Nanobody replacements against a VapC family toxin

The nanobody covers a mostly helical surface of a type II toxin-antitoxin system VapC family toxin from Nakamurella aerolata, where hydrophobic side chains lie among acidic ones.

Target: MVYLIGGAHPNRQRSQIVLDELVLADTPLATDAEVFQEILHRYGAIDRPDAVQPAFATLEGLVDEVFPIGMTEVRAAKNMMVEGRRVGARAALHVASMRTNDVHRIFTFDRGFDRFLDLDRIA

Starting nanobody: QVQLVESGGGLVQAGDSLRLACAASGITSSIRVMGWFRQAPGKEREYIARISIALGGTYYADSVKGRYTISRDNAKNTAYLQMNSLKPEDTANYYCAARLKGEGKFSPGNLAYWGQGTQVTVSS

Folding the sequences together gives this model.
């Protein structure tokens, strides 16, 4: 199973190639509710609420699982941040969700995930 | 949960083209991959092509690469197989198949959702 988080616009074409390969290899795909909140935030911030529905539809039509974010994950993310690891809140939430659900592979262009030795970053 | 209906088969001559369609109905939002297999008399089902519904990426068996093109129209929940430069060896019953959300490999042993098939006959 491979975990999906937000992708950068400069790498859209590369992102599509990797995702197509994962789907065609029958790799199960997962994400979490925080990714959907990021979509809401992004399009809200640039005054494009019309883009929210297409973005939701694409991601929901791609993944096999969407994991909830609860206080267990929020507390684990807090501990990561407090311990001085210089981990951003969203990244900490995604890592916490991955650990809760025993998912170790992640597709992202964010090299910041390389610091987590229990994860295998694909890009 | 989904139903698949193939169309577009028939009798053609070598060198001709045909376009097959596979229309999906039911809970079509659960479909992740659609594709085609074929079965000639006395042979096992042969993988032909598949397409990612969300992203449009395609993959082809070597036996048809360069001659067949798979595409989809998500608004119609339909996948298409354009078959060019047909040969007598392409004569078979052609089956559409779908892999749904949470299901395993795209293979005859694992797929639960198939069309009834459409016959393609290529005369010399």
């Amino acid at each position: 199973m491979v975990y999906l988080i937000g992708g950068a616009h400069p790498n859209r074409q590369r992102s599509q190639i990797v995702l197509d390969e994962l789907v065609l290899a029958d790799t199960p795909l997962a994400t979490d509710a925080e990714v959907f909140q990021e979509i809401l935030h992004r399009y809200g911030a640039i005054d494009r609420p019309d883009a929210v529905q297409p973005a939701f539809a694409t991601l929901e039509g791609l993944v096999d699982e969407v994991f909830p974010i609860g206080m267990t994950e929020v507390r684990a993310a807090k501990n990561m941040m407090v311990e001085g690891r210089r981990v951003g809140a969203r990244a900490a939430l995604h890592v916490a969700s991955m650990r809760t659900n025993d998912v170790h592979r992640i597709f992202t262009f964010d090299r910041g995930f390389d610091r987590f030795l229990d994860l295998d970053r694909i890009a | 949960q989904v139903q698949l209906v193939e169309s577009g088969g028939g009798l053609v001559q070598a060198g001709d083209s045909l376009r097959l369609a596979c229309a999906a109905s039911g809970i079509t939002s659960s479909i992740r991959v659609m594709g085609w297999f074929r079965q000639a008399p006395g042979k096992e089902r042969e993988y032909i092509a598949r397409i990612s519904i969300a992203l449009g990426g395609t993959y082809y068996a070597d036996s048809v690469k360069g001659r067949y093109t798979i595409s989809r129209d998500n608004a119609k929940n339909t996948a298409y197989l354009q078959m060019n430069s047909l040969k007598p060896e392409d004569t078979a019953n052609y089956y559409c198949a779908a892999r749904l959300k949470g299901e395993g490999k795209f293979s005859p042993g694992n797929l639960a959702y198939w069309g009834q098939g459409t016959q393609v006959t290529v005369s010399s």

Numbering is sequential along each chain, not by an antibody scheme. The target's helices present Gln16, Leu19, Asp20, Val23, Leu24 and Glu60 to Leu62, while Asp26, Val63 and Asp64 lie in loops. All structures and outcomes here are computed, not measured. Each trial is compared with the parent sequence, the best design so far.

1. How does p.Lys101Arg in CDR3 alter recognition of the target? Prediction: Recognition worsens. Lys101 rests against target Asp64, whereas the arginine variant has no reliable pose. Both residues are positive, so charge alone does not explain this.

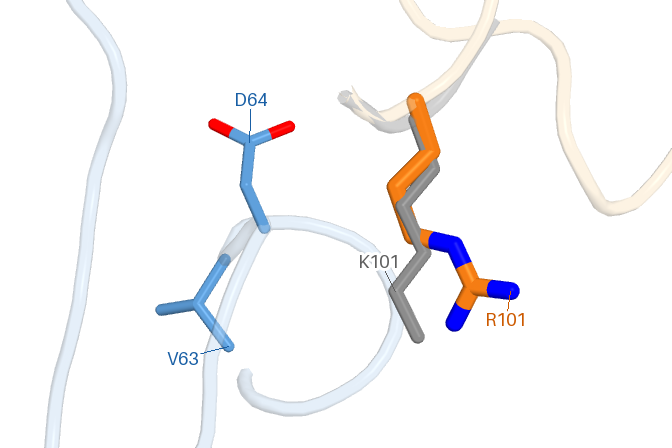
The p.Lys101Arg replacement near Val63 and Asp64, with the old side chain gray, the new one orange and target residues blue. The close-ups each come from a single predicted structure, whose polar contacts are dashed; some don't hold up in repeat predictions, and the text doesn't count them.

2. Is p.Leu55Gln in CDR2 positive, negative or null for affinity? Prediction: Negative, most likely. Leu55 packs against target Leu19 and Leu62, and its backbone hydrogen-bonds to Gln16. The variant cannot be placed confidently; polar glutamine probably suits this hydrophobic patch poorly.

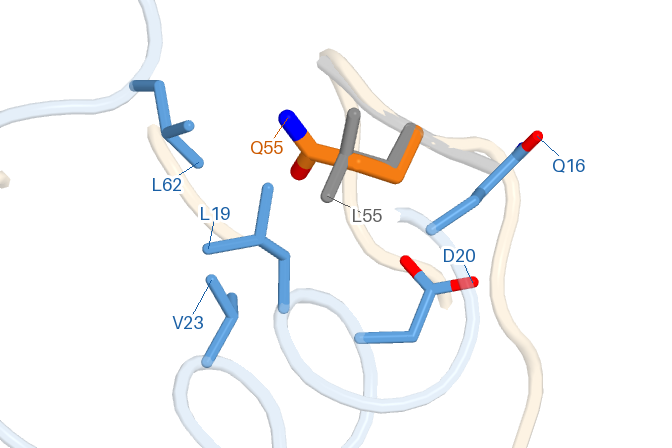
The p.Leu55Gln variant overlaid on the parent pose, near target Gln16, Leu19 and Leu62.

3. Is there any binding benefit from p.Ser52Arg in CDR2? Prediction: None; it is a liability. Ser52 grazes target Val23. Arginine leaves the pose uncertain, perhaps because so long a side chain lacks room.

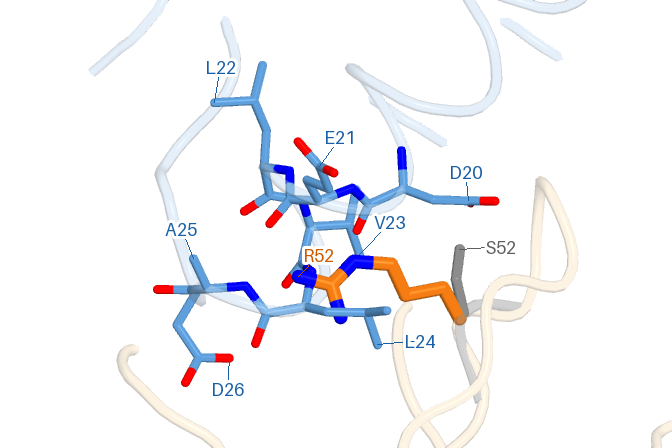
The p.Ser52Arg variant overlaid on the parent pose, near target Asp20, Val23 and Leu24.

4. How does p.Gly57Asp in CDR2 alter recognition? Prediction: It worsens. Gly57 lightly brushes target Asp20 and Leu24. No dependable pose emerges with aspartate, which plausibly adds unwelcome bulk and negative charge beside Asp20.

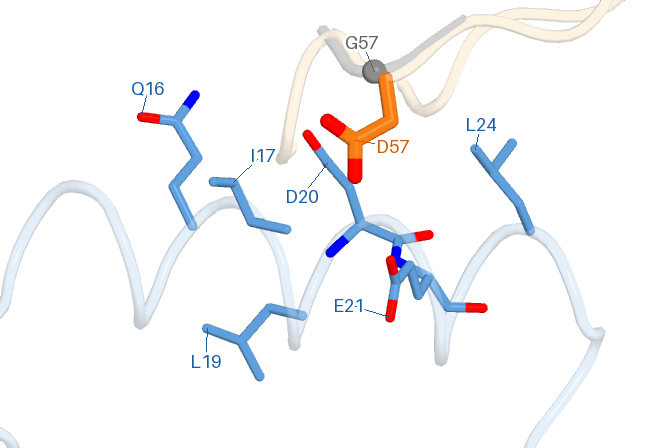
The p.Gly57Asp variant overlaid on the parent pose, near target Asp20 and Leu24.

5. How does p.Arg99Gln in CDR3 rate for affinity? Prediction: Positive, most likely. Arg99's salt bridge with target Asp26 gives way to glutamine hydrogen bonds with the Val23 and Leu24 backbone. The pose shifts, and binder Arg32 leaves target Glu60 and Gly61 to take over the salt bridge, which may offset the lost charge. Gln99 is carried forward.

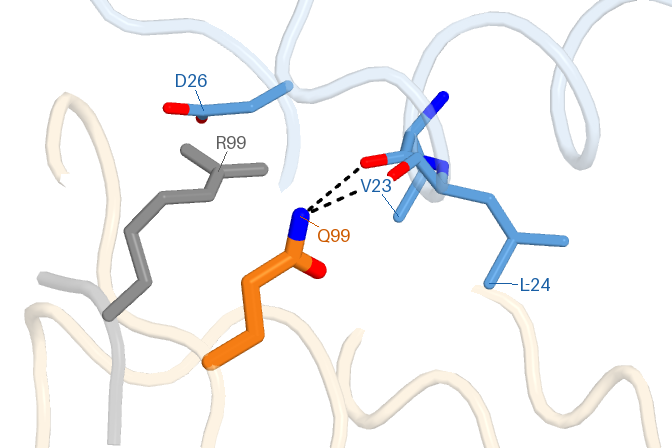
The p.Arg99Gln replacement with target Val23, Leu24 and Asp26.

6. Does binding benefit from p.Lys105Ser in CDR3? Prediction: No, it suffers. Lysine and serine both lie against target Ala25, so the contacts do not explain the loss. Removing positive charge near target Asp26 may matter.

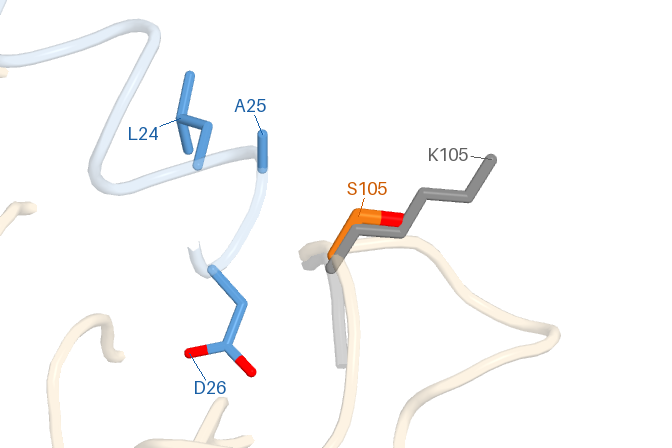
The p.Lys105Ser replacement with target Ala25 and Asp26.

7. How do p.Ser52Ala in CDR2 and p.Asn110Glu in CDR3 together alter recognition? Prediction: It improves greatly. Ser52 only skims target Asp20 and Val23, whereas Ala52 nestles against Val23 and Leu24, as suits a small nonpolar group. Binder Arg50 gains a hydrogen bond to the target's Leu24 backbone, though binder Arg32 loses its Asp26 salt bridge. Neither residue at 110 makes lasting contact, but the two effects cannot be separated. Both replacements are kept.

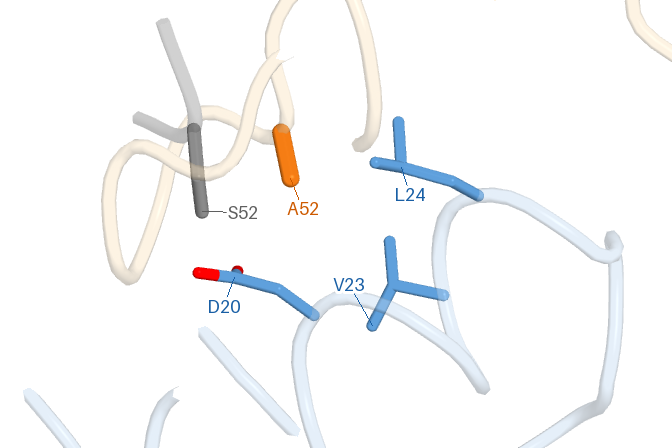
The p.Ser52Ala replacement with target Asp20, Val23 and Leu24.

8. Is p.Leu55Gly positive, negative or null for affinity? Prediction: Strongly negative. Leucine's packing against target Gln16, Leu19 and Leu62 disappears, and binder Ala52 loses touch with Val23. New hydrogen bonds from the backbone of binder Gly55 and Gly56 to target Asp20 apparently cannot replace the hydrophobic contact.

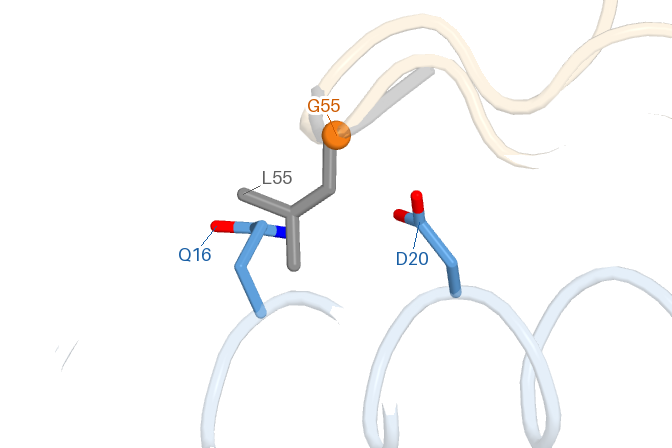
The p.Leu55Gly replacement near target Gln16 and Asp20, with the parent overlaid on the new pose.

9. Is there any binding benefit from p.Arg32Glu in CDR1 with p.Phe106Met in CDR3? Prediction: None; the pair is a major liability. Arg32 hydrogen-bonds to the backbone of target Val23 and Thr27 and forms a salt bridge with Asp64, while Phe106 grazes Asp26. The variant finds no convincing pose. Charge reversal among aspartates is the likelier cause, though neither replacement is tested alone.

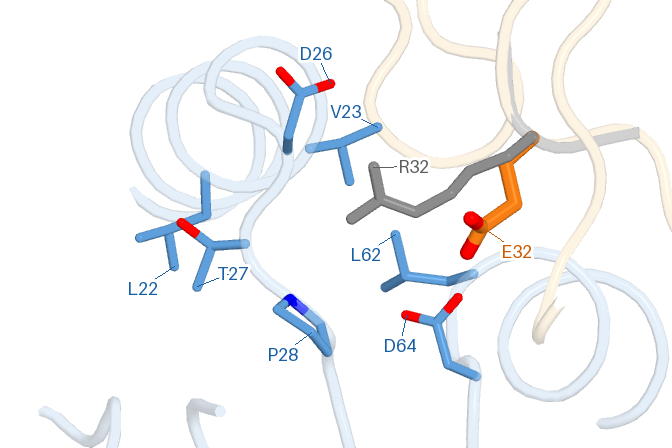
The p.Arg32Glu replacement overlaid on the parent pose, near target Val23, Asp26, Thr27 and Asp64.

10. How does p.Arg50Ile in CDR2 alter recognition? Prediction: It worsens sharply. Arg50 lies against target Leu24 and hydrogen-bonds to its backbone. With isoleucine the pose is unresolved, perhaps because a shorter, nonpolar side chain cannot supply that bond.

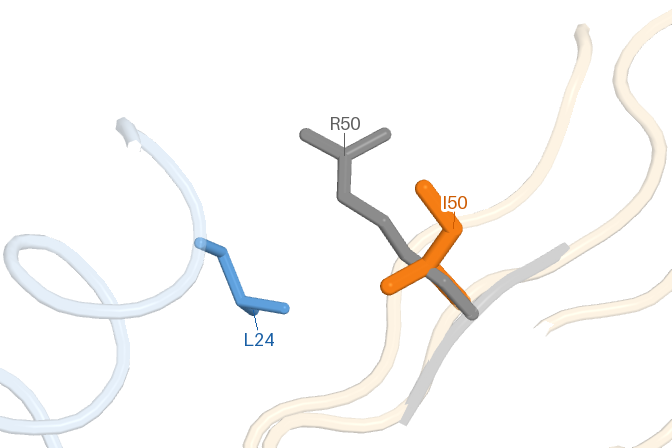
The p.Arg50Ile variant overlaid on the parent pose, near target Leu24.

11. How does p.Tyr59Trp in CDR2 rate for affinity? Prediction: Null, most likely. Either ring only brushes target Leu24, suggesting a peripheral position. Binder Val33 gains contact with Leu24, while binder Lys101 loses its packing against target Gly61. Tyr59 stays.

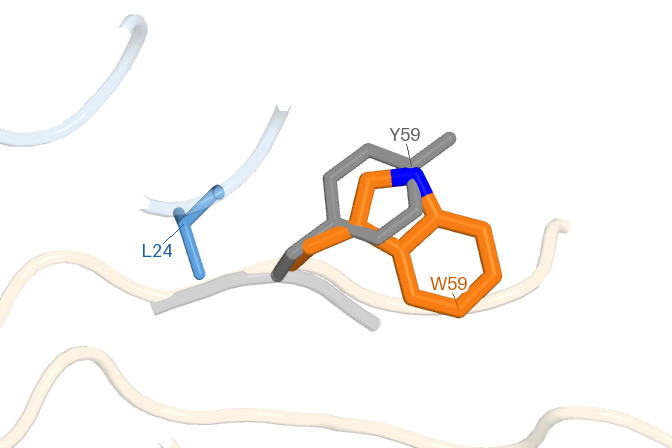
The p.Tyr59Trp replacement with target Leu24.

12. Does binding benefit from p.Tyr59Val with p.Lys101Asn? Prediction: No, it suffers badly. Val59 sits more closely against target Leu24 than tyrosine does. In this parent, however, Lys101 hydrogen-bonds to the backbone of target Glu60, Gly61 and Val63; Asn101 keeps only the Glu60 bond and touches Asp64. Losing lysine's reach and charge may be responsible, but valine could contribute.

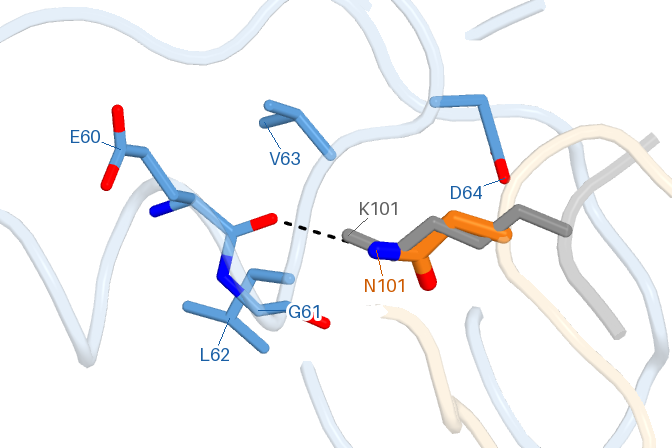
The p.Lys101Asn replacement with target Glu60, Gly61, Val63 and Asp64.

13. How do p.Gly57Leu and p.Lys101Glu together alter recognition? Prediction: It becomes far worse. The parent's Gly57 backbone hydrogen-bonds to target Asp20, and Lys101 engages the backbone of Glu60, Gly61 and Val63. The variant has no trustworthy pose. Leucine may crowd the helix, and glutamate cannot donate lysine's hydrogen bonds; either could account for the loss.

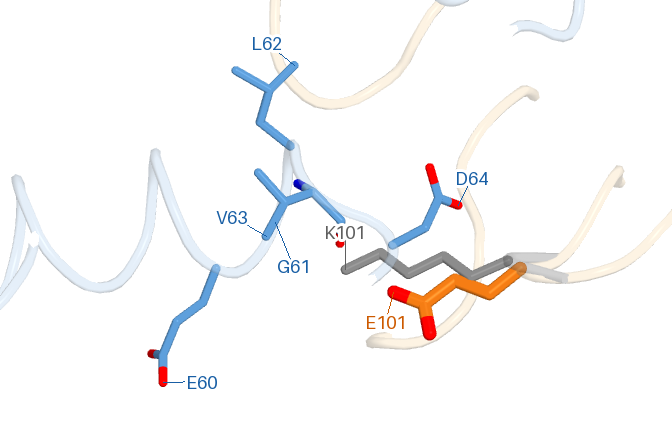
The p.Lys101Glu replacement overlaid on the parent pose, near target Glu60 to Asp64.

14. Is p.Gln99Arg positive, negative or null for affinity? Prediction: Positive, most likely. Glutamine's hydrogen bond to target Asp26 becomes a salt bridge, and arginine also bonds to the Val23 backbone. Binder Arg32 returns to target Glu60 and Gly61. This reverses trial 5, but with Ala52 and Glu110 present, so the preference seems to depend on context. Arg99 is carried forward.

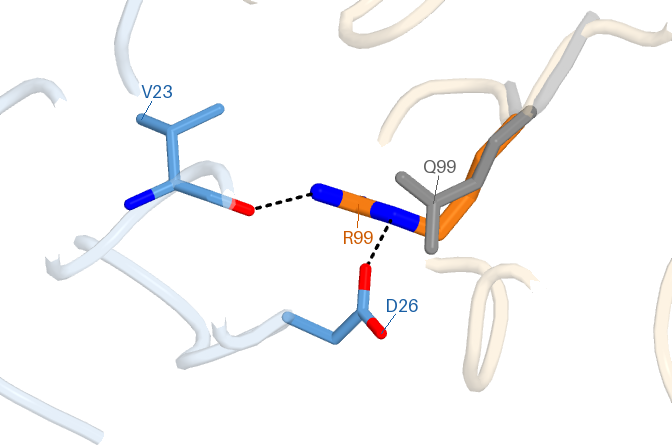
The p.Gln99Arg replacement with target Val23 and Asp26.

15. Is there any binding benefit from p.Lys101Arg in this parent? Prediction: No benefit, no harm. Both positive side chains rest against target Asp64. The contacts do not show why arginine is tolerated here but not in trial 1. Lys101 stays.

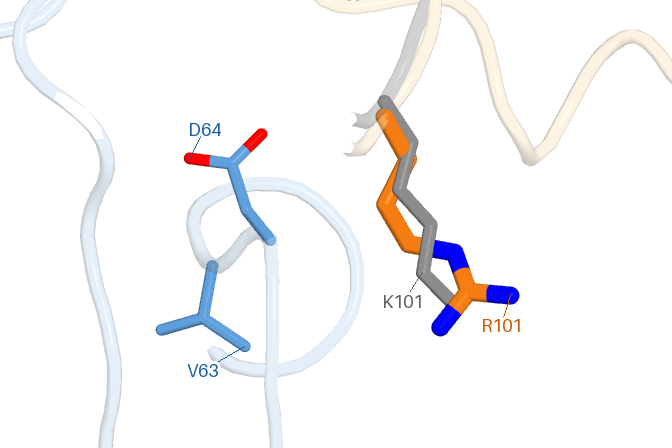
The p.Lys101Arg replacement with target Val63 and Asp64.

16. How do p.Gly57Asp and p.Lys101Arg together alter recognition? Prediction: It worsens greatly. In the parent, Gly57 bonds through its backbone to target Asp20 and Lys101 touches Asp64; the variant cannot be positioned reliably. Since Arg101 alone is neutral in this parent, Asp57 is the probable cause, consistent with trial 4.

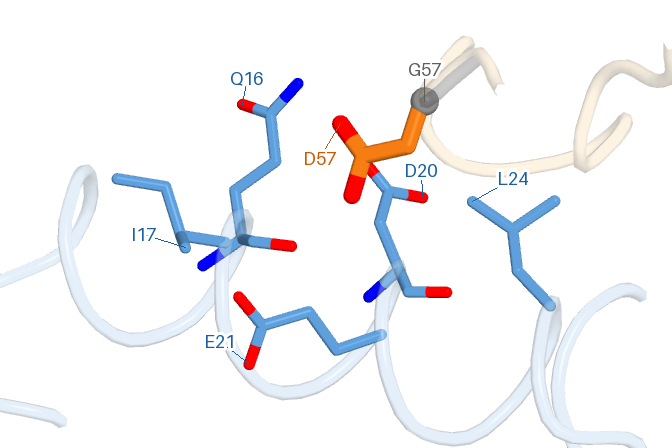
The p.Gly57Asp replacement overlaid on the parent pose, near target Asp20 and Leu24.

The best design comes from trial 14 and differs from the start only by p.Ser52Ala and p.Asn110Glu. Its interface is modelled confidently, and it is predicted to bind far better than the starting nanobody.

Final nanobody: QVQLVESGGGLVQAGDSLRLACAASGITSSIRVMGWFRQAPGKEREYIARIAIALGGTYYADSVKGRYTISRDNAKNTAYLQMNSLKPEDTANYYCAARLKGEGKFSPGELAYWGQGTQVTVSS

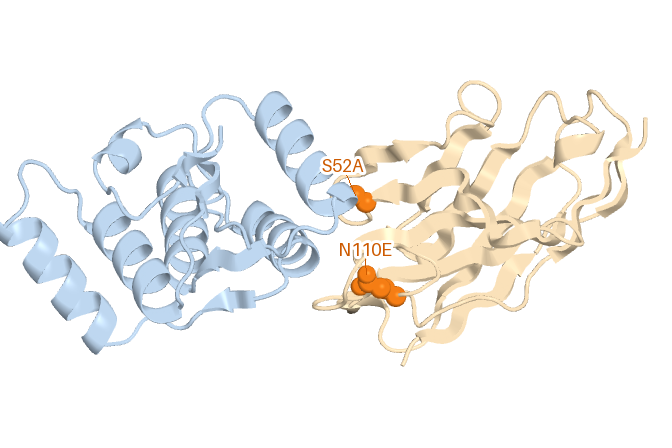
The final complex, with the target pale blue, the binder pale orange and side chains that differ from the start as orange spheres.

Against this target, the predictions favor a compact, nonpolar CDR2 contact flanked by positive side chains. Binder Leu55 covers target Leu19 and Leu62, small Ala52 (tested only with Glu110) fits against Val23 and Leu24, and Gly57 brings its backbone close to Asp20. Arg32 and Arg50 reach the target backbone around Gly61 and at Leu24, respectively. Arg99, once Ala52 and Glu110 are present, is preferred at target Asp26, with Lys105 nearby, while lysine or arginine at 101 meets Asp64. Position 59 accepts either tyrosine or tryptophan.

The predictions disfavor glutamine or glycine at 55, arginine at 52, aspartate at 57, and loss of Arg50 or Lys105. Glutamate at 32 or 101, asparagine at 101 and leucine at 57 also look risky, though each is tested only in a pair.